# Tuning a minibinder against a DUF1330 protein

The target, a DUF1330 domain-containing protein from Pseudomonadota: MPAYMVAEVEFIPGPALDHYRALAGAAIAAHGGTFLVRGQEKTVTEGEHRFRRVIIVAFPSLDAAERWYRSAEYAEALRASGKAMHRTLYLVDGVPP

The starting minibinder, 77 residues long: NLSNMSKKEKKEKARLEFLLEGLRKVLKQATDELKRMQESGDAKPSDIKEVIADIKIYAGHIKIVEKEIEEIEKKNQ

Predicted structure:
């Protein structure tokens, strides 16, 4: 059953962001993740939104997404994220295909 | 073969090799995605731009990681 990582983000352009994207991308791929949205700006149709960009990654399961987030591979990216972006990030189970 | 490396250097090299494998995998995913977008002709310019940006970042970091591995290997020649 697929699961999704959703992050709503404001990027801080510069080397920390580039470093984060490389490390996060590598860790995501190593844990079976596939990008569905790579940080494109959302079209706001209603409501107020703090962050303009969205990242969505599909994982094969919620368990896989949780392992990715806690992984040693992601840990360096996670430590760099505060200089790379402001964000909210959550994991959600999907419906069966 | 660089079997005379220290335990710490062997661990760091293994970490870098795993990172390199992940970078190559995500780069392949991104390049395959770009190819599909170009073949379909339906992709938005903004989507193509984001994929190209990722490809450049991954490729650049692969070079950095390859150089770091090479430096460990040269240090132990």
């Amino acid at each position: 059953m697929p699961a999704y990582m959703v992050a709503e983000v404001e990027f801080i352009p510069g080397p920390a962001l580039d470093h984060y994207r490389a490390l996060a991308g590598a860790a995501i791929a190593a844990h079976g993740g596939t990008f569905l949205v790579r940080g494109q700006e959302k079209t706001v149709t209603e409501g107020e939104h703090r962050f303009r960009r969205v990242i969505i990654v599909a994982f094969p399961s919620l368990d896989a997404a949780e392992r990715w987030y806690r992984s040693a591979e992601y840990a360096e990216a996670l430590r760099a994220s505060g200089k790379a972006m402001h964000r909210t990030l959550y994991l959600v189970d999907g419906v069966p295909p | 073969n660089l079997s005379n490396m220290s335990k710490k250097e062997k661990k760091e090299k293994a970490r870098l090799e795993f990172l390199l494998e992940g970078l190559r995998k995500v780069l392949k995913q991104a390049t395959d995605e770009l190819k599909r977008m170009q073949e379909s002709g339906d992709a938005k310019p903004s989507d193509i731009k984001e994929v190209i940006a990722d490809i450049k970042i991954y490729a650049g970091h692969i070079k950095i990681v390859e150089k770091e591995i090479e430096e460990i290997e040269k240090k132990n020649q």

The site centers on a helical stretch of the target lined with small residues: Ala22, Gly25, Ala26 and Ala29. Nearby, target Arg21, Arg38 and Arg53 form a basic patch with Gln40 alongside, while Asp18, Glu73 and Glu76 supply negative charge. The binder lays two helices across this surface. All structures and binding effects here are computed estimates that would take experiments to confirm.

## Mutant 1

What happens when the binder takes Lys25→Met in helix 1 and Tyr58→Phe in helix 2?

Result: Predicted affinity falls sharply, so the starting design remains the baseline. Met25 still rests against target Ala29 but cannot donate lysine's hydrogen bond to that residue's backbone. Phe58 keeps tyrosine's contact with target Ala22. Both swaps remove a polar group, and either could contribute to the loss.

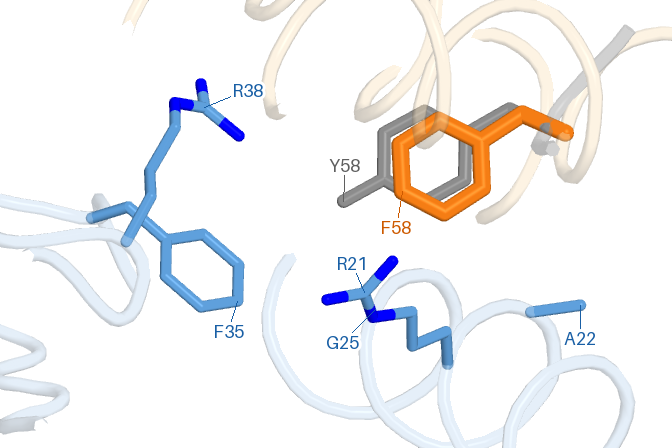
Binder Tyr58→Phe near target Ala22 and Arg38, with the old side chain gray, the new one orange and target residues blue. These views use one predicted model apiece and draw its polar contacts as dashes; some don't hold up in repeat predictions, and the text doesn't count them.

## Mutant 2

How does the binder fare with Gly22→Val, Val26→Met, Tyr58→Trp and His61→Asn?

Result: The set is computed to be highly unfavorable and is dropped. In the baseline, Gly22 grazes target Ala26 and Ala29, Val26 meets target Gly25 and Ala29, and Tyr58 and His61 share target Ala22. The mutant has no reliable modelled pose. Three side chains grow, so crowding against the target helix is plausible.

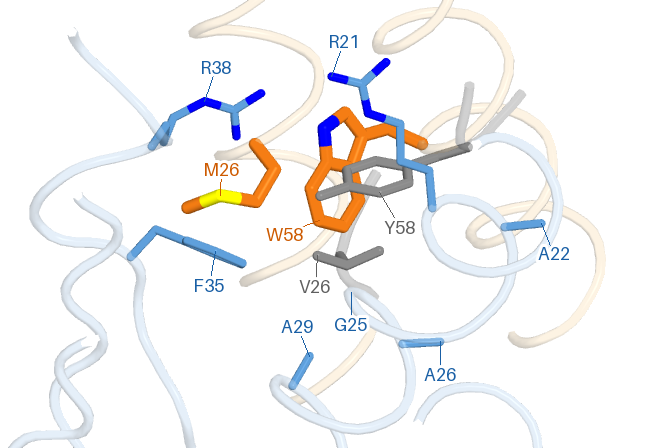
Binder Tyr58→Trp and Val26→Met beside target Ala22, Gly25 and Ala29.

## Mutant 3

What follows from Gly22→Trp and Val26→Thr in binder helix 1, plus Val51→Phe and Tyr58→Val in helix 2?

Result: A large predicted loss leaves the baseline unchanged. No dependable complex emerges. Tryptophan may not fit where glycine faced the target helix, but the other swaps also alter residues next to target Gly25, Arg38 and Ala22, so the cause is unresolved.

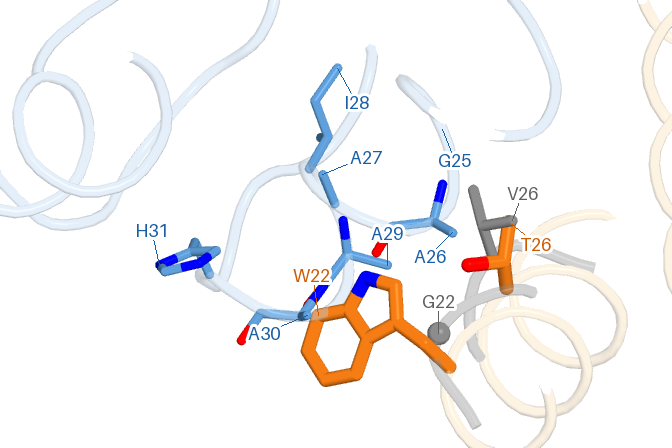
Binder Gly22→Trp and Val26→Thr, overlaid on the earlier pose near target Gly25, Ala26 and Ala29.

## Mutant 4

What do binder swaps Gln29→Glu in helix 1 and Glu50→Tyr in helix 2 do?

Result: They are predicted to weaken binding and are not kept. Tyr50 gives up salt bridges to target Arg21 and Arg53, instead lying against both and Phe11, with a backbone hydrogen bond to Arg21. Binder position 29, previously marginal, gains a backbone hydrogen bond with target Arg38. However, helix 1 loses contacts with target Glu76, Leu23 and Ala22, suggesting a shift that outweighs the local gains.

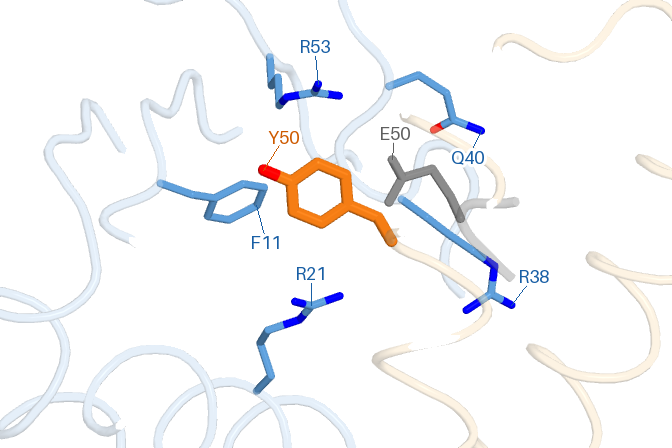
Binder Glu50→Tyr among target Phe11, Arg21 and Arg53.

## Mutant 5

How does the binder respond to Ala30→Tyr in helix 1 and Ile57→Tyr in helix 2?

Result: Predicted affinity falls steeply, and the baseline stands. Binder Ala30 only brushes target Arg38, while Ile57 nestles against target Asp18, Arg21 and Ala22. With two tyrosines, the binder cannot be placed with confidence. Either ring may need more room than is available.

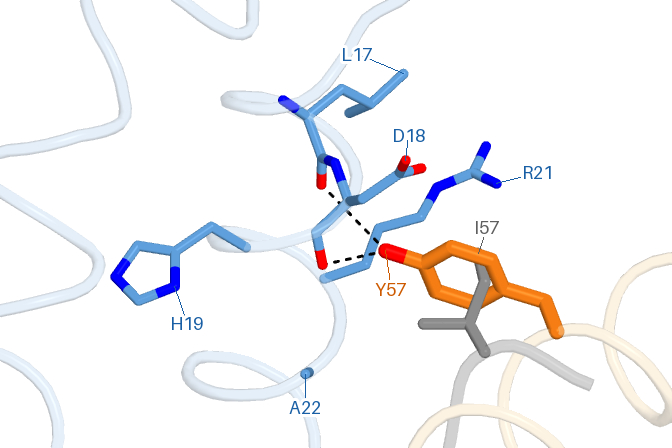
Binder Ile57→Tyr facing target Asp18, Arg21 and Ala22.

## Mutant 6

What is the effect of Glu50→Ile alone in binder helix 2?

Result: This swap brings a large predicted gain and becomes the baseline. The salt bridges to target Arg21 and Arg53 give way to packing against target Arg38 and Gln40. Binder Gln29 also gains a hydrogen bond to the backbone of target Gly33.

Burying a charge costs favorable interactions with water, and salt bridges do not always repay that cost. Isoleucine may do better by covering the nonpolar portions of arginine and glutamine. Shape probably matters too, since the mutant carrying tyrosine here fared worse.

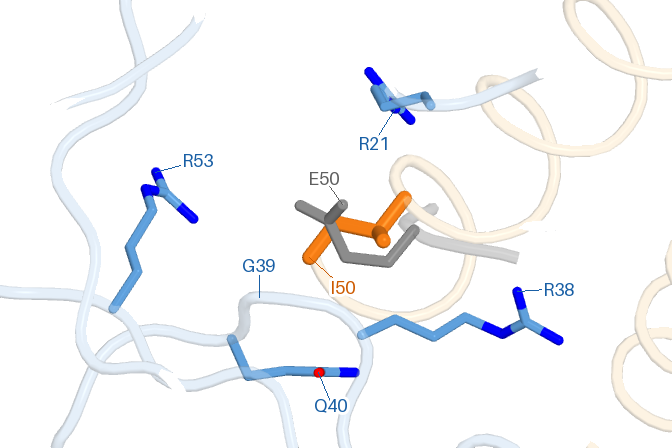
Binder Glu50→Ile with target Arg21, Arg38, Gln40 and Arg53.

## Mutant 7

Where do Phe18→Tyr, Gly22→Phe, Val26→Trp and Ala53→Glu take the binder?

Result: They are predicted to weaken binding greatly and are set aside. Baseline Phe18 lies against target Ala30 and Glu73, and Ala53 hardly reaches target Arg21. The mutant's pose is too uncertain to assign contacts, though large rings at binder positions 22 and 26 could hold helix 1 off the target.

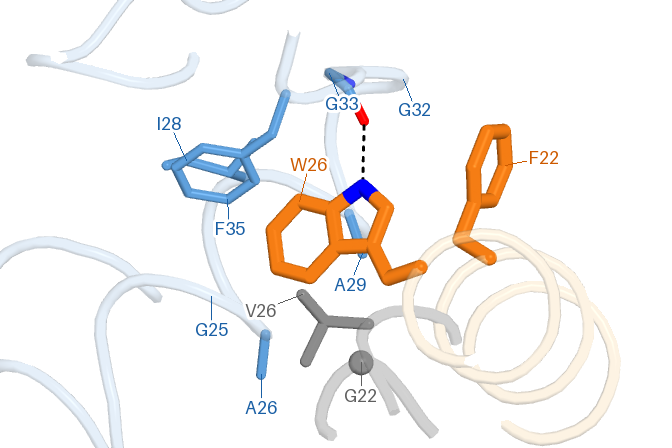
Binder Val26→Trp and Gly22→Phe opposite target Gly25, Ala26 and Ala29.

## Mutant 8

What comes of pairing Ser40→Asp in binder helix 1 with Ala53→Glu in helix 2?

Result: Predicted affinity is about level, so the baseline stays. Glu53 turns alanine's faint contact with target Arg21 into a salt bridge, while binder position 40 has no lasting contact either way. The new bridge may be worth little, or Asp40 may offset it.

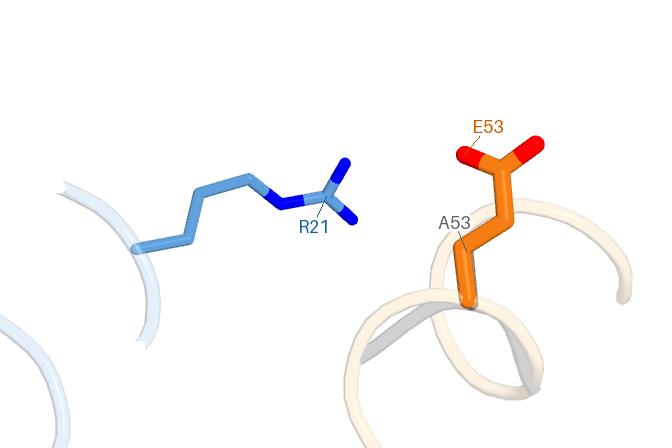
Binder Ala53→Glu next to target Arg21.

## Mutant 9

What if the binder combines Asp47→His with Ala53→Glu, both in helix 2?

Result: Predicted affinity rises, and both swaps enter the baseline. His47, like aspartate, touches target Gln40 and hydrogen-bonds to it. Glu53 again pairs with target Arg21, and binder Tyr58 gains a hydrogen bond to target Arg38. Comparison with mutant 8 points toward His47 or the combination, perhaps because removing one acid eases repulsion along the helix, but neither swap is tested alone.

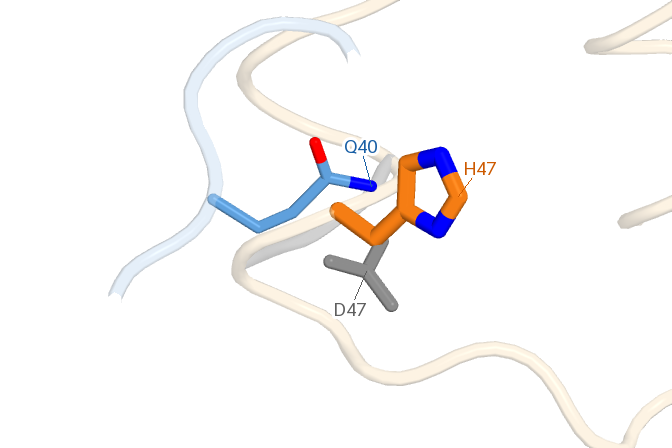
Binder Asp47→His beside target Gln40.

## Mutant 10

How do Met37→Leu, Ile50→Glu, Ile57→Ala and His61→Leu affect the binder?

Result: The combination is computed to be unfavorable and is discarded. Glu50 recovers its bridges to target Arg21 and Arg53, but binder Glu53 loses its own and sits near the like-charged target Asp18. Ala57 no longer reaches target Ala22, Leu61 adds contact with target Leu23, and binder position 37 stays uninvolved. Competition between the acids and thinner packing at position 57 could both contribute.

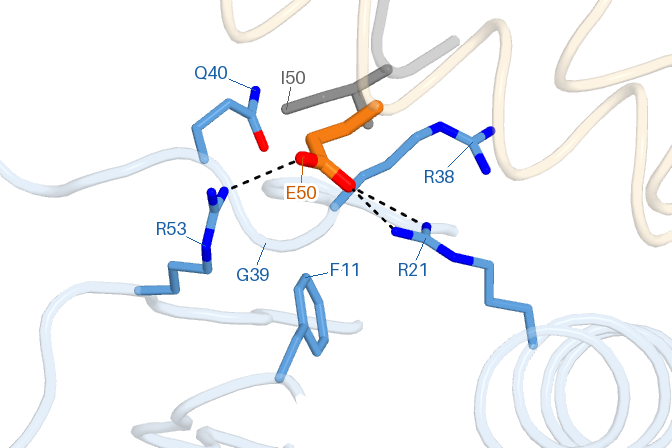
Binder Ile50→Glu amid target Arg21, Arg38, Gln40 and Arg53.

## Mutant 11

What does the shortening swap Glu33→Asp do in binder helix 1?

Result: Computed binding is essentially unchanged, and the baseline keeps Glu33. Aspartate preserves the salt bridge to target Arg38, although packing against that arginine and its hydrogen bond with binder Tyr58 both disappear. Charge seems to matter more than length here.

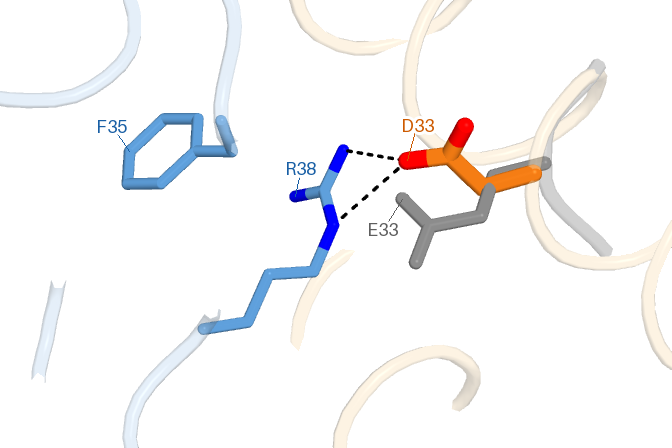
Binder Glu33→Asp near target Phe35 and Arg38.

## Mutant 12

What happens with two glutamines in the binder, Ala30→Gln and Glu53→Gln?

Result: The predicted loss is large, and neither is retained. No trustworthy pose is found. Gln53 lacks the charge that paired with target Arg21, and Gln30 adds bulk near target Arg38. Together with mutant 5, this suggests limited room at binder position 30.

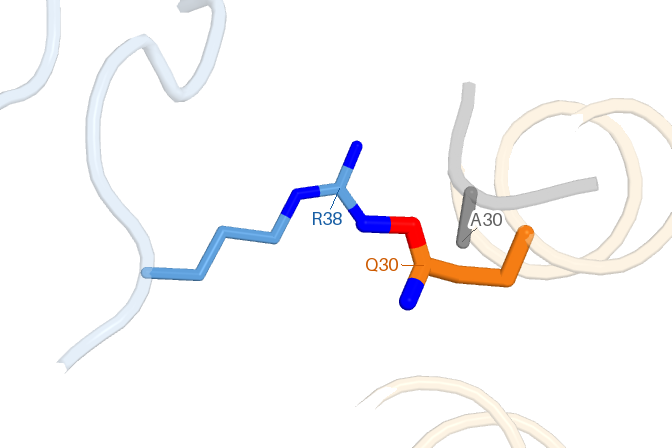
Binder Ala30→Gln alongside target Arg38.

## Mutant 13

How do the charge-preserving binder swaps Lys25→Arg and Glu53→Asp compare with the baseline?

Result: Predicted affinity holds roughly steady, and the baseline is retained. Arg25 keeps lysine's contact with target Ala29 and adds a hydrogen bond to its backbone. The shorter Asp53 loses the salt bridge to target Arg21. These effects may cancel, or both may be small.

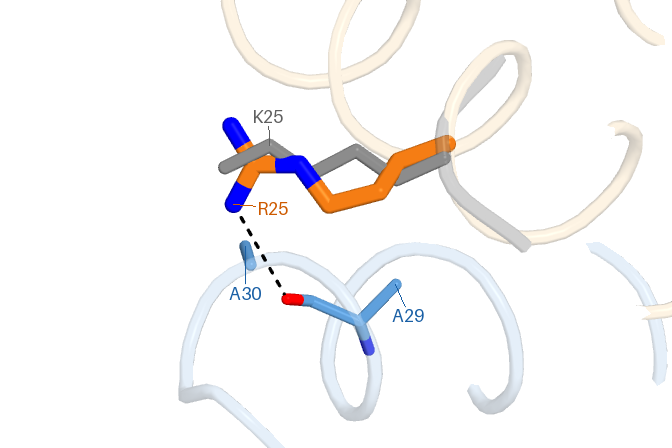
Binder Lys25→Arg by target Ala29 and Ala30.

## Mutant 14

What is the outcome of Phe18→Ile, Gly22→Asn, Ile50→Leu and Asp54→Met in the binder?

Result: These swaps are computed to be strongly unfavorable, so the baseline carries on. The mutant has no clear placement on the target. Methionine cannot reproduce Asp54's salt bridges to target Arg21 and Arg38, and binder position 22 again gains a side chain. Altered packing at binder positions 18 and 50 may also matter.

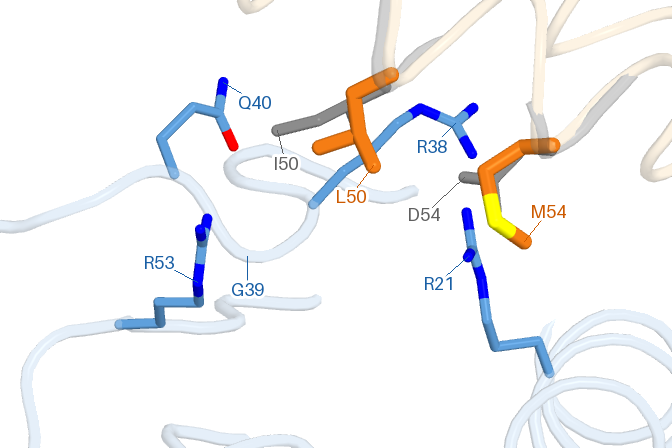
Binder Asp54→Met and Ile50→Leu, overlaid on the earlier pose near target Arg21, Arg38 and Gln40.

## Mutant 15

How does the binder do with Ser3→Glu, Val26→Ala, Gly60→Arg and His61→Tyr?

Result: The set is predicted to strengthen binding and becomes the baseline. In helix 2, Arg60 forms a salt bridge with target Asp18, where glycine had no steady contact. Tyr61 keeps histidine's contact with target Ala22 and adds packing and a hydrogen bond with target His19.

Binder Ala26 only skims the surface that valine pressed against, and Glu3, in a loop, makes no stable contact. Binder Tyr58 now meets target Gly25, and Ile50 gains a backbone hydrogen bond with target Arg21, while hydrogen bonds to target Gly33 and Arg38 lapse. The extended reach of helix 2 is a plausible explanation, though no swap is isolated.

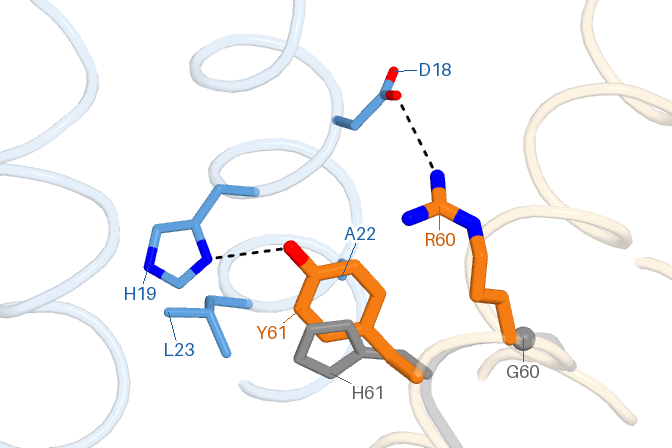
Binder His61→Tyr and Gly60→Arg with target Asp18, His19 and Ala22.

## Mutant 16

What does Ala26→Leu do on its own in binder helix 1?

Result: Predicted affinity falls a long way, and the baseline keeps alanine. Leucine replaces glancing contacts with packing against target Gly25, Ala29 and Phe35, and binder Leu19 picks up target Ala26. Yet binder Tyr58 loses target Ala22 and Gly25. The larger side chain may displace that ring, improving its own contacts at the expense of the overall fit.

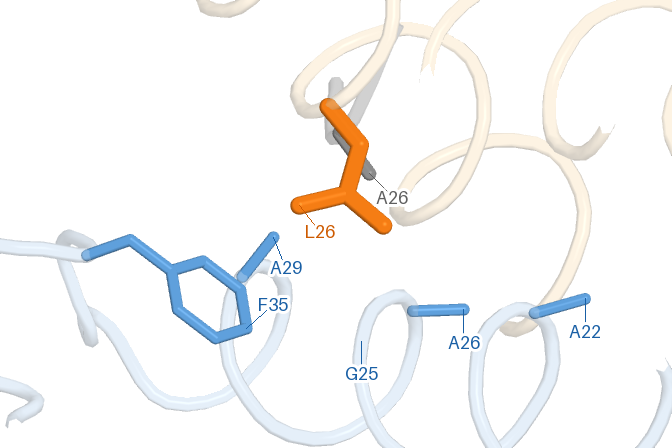
Binder Ala26→Leu facing target Gly25, Ala29 and Phe35.

## What the predictions favor

Mutant 15 is the best design overall, with a large predicted gain over the start. It carries Ser3→Glu, Val26→Ala, Asp47→His, Glu50→Ile, Ala53→Glu, Gly60→Arg and His61→Tyr.

Its sequence: NLENMSKKEKKEKARLEFLLEGLRKALKQATDELKRMQESGDAKPSHIKIVIEDIKIYARYIKIVEKEIEEIEKKNQ

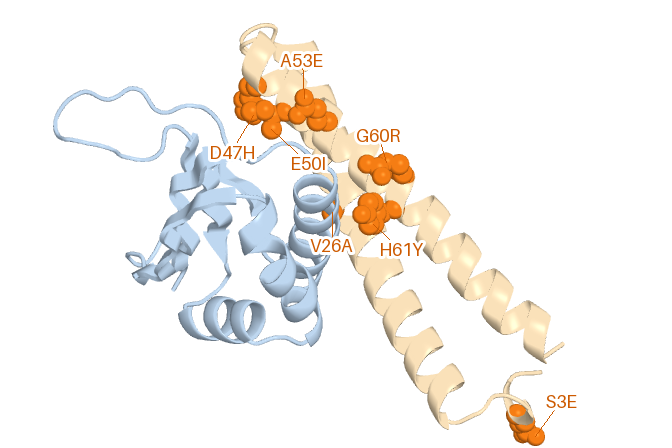
The final complex, with the target pale blue, the binder pale orange and side chains that differ from the start as orange spheres.

At the target's basic patch, the predictions favor isoleucine over glutamate at binder position 50, the only gain traced to one swap. Around it, binder acids at 33, 53 and 54 engage target Arg21 or Arg38, with aspartate tolerated at 33, and His47 meets target Gln40.

Along the target's helical surface, the favored design uses nonpolar or aromatic side chains at binder positions 18, 19, 23, 57 and 58. Binder Tyr61 reaches target His19, while Arg15 and Arg60 pair with target Glu76 and Asp18, respectively.

The predictions argue against bulk where binder helix 1 approaches the target, favoring glycine at 22 and alanine at 26 and 30. That evidence is direct for leucine at 26 and comes from combined swaps at 22 and 30. An added contact or salt bridge appears to offer little if it disturbs how the two helices sit on the target.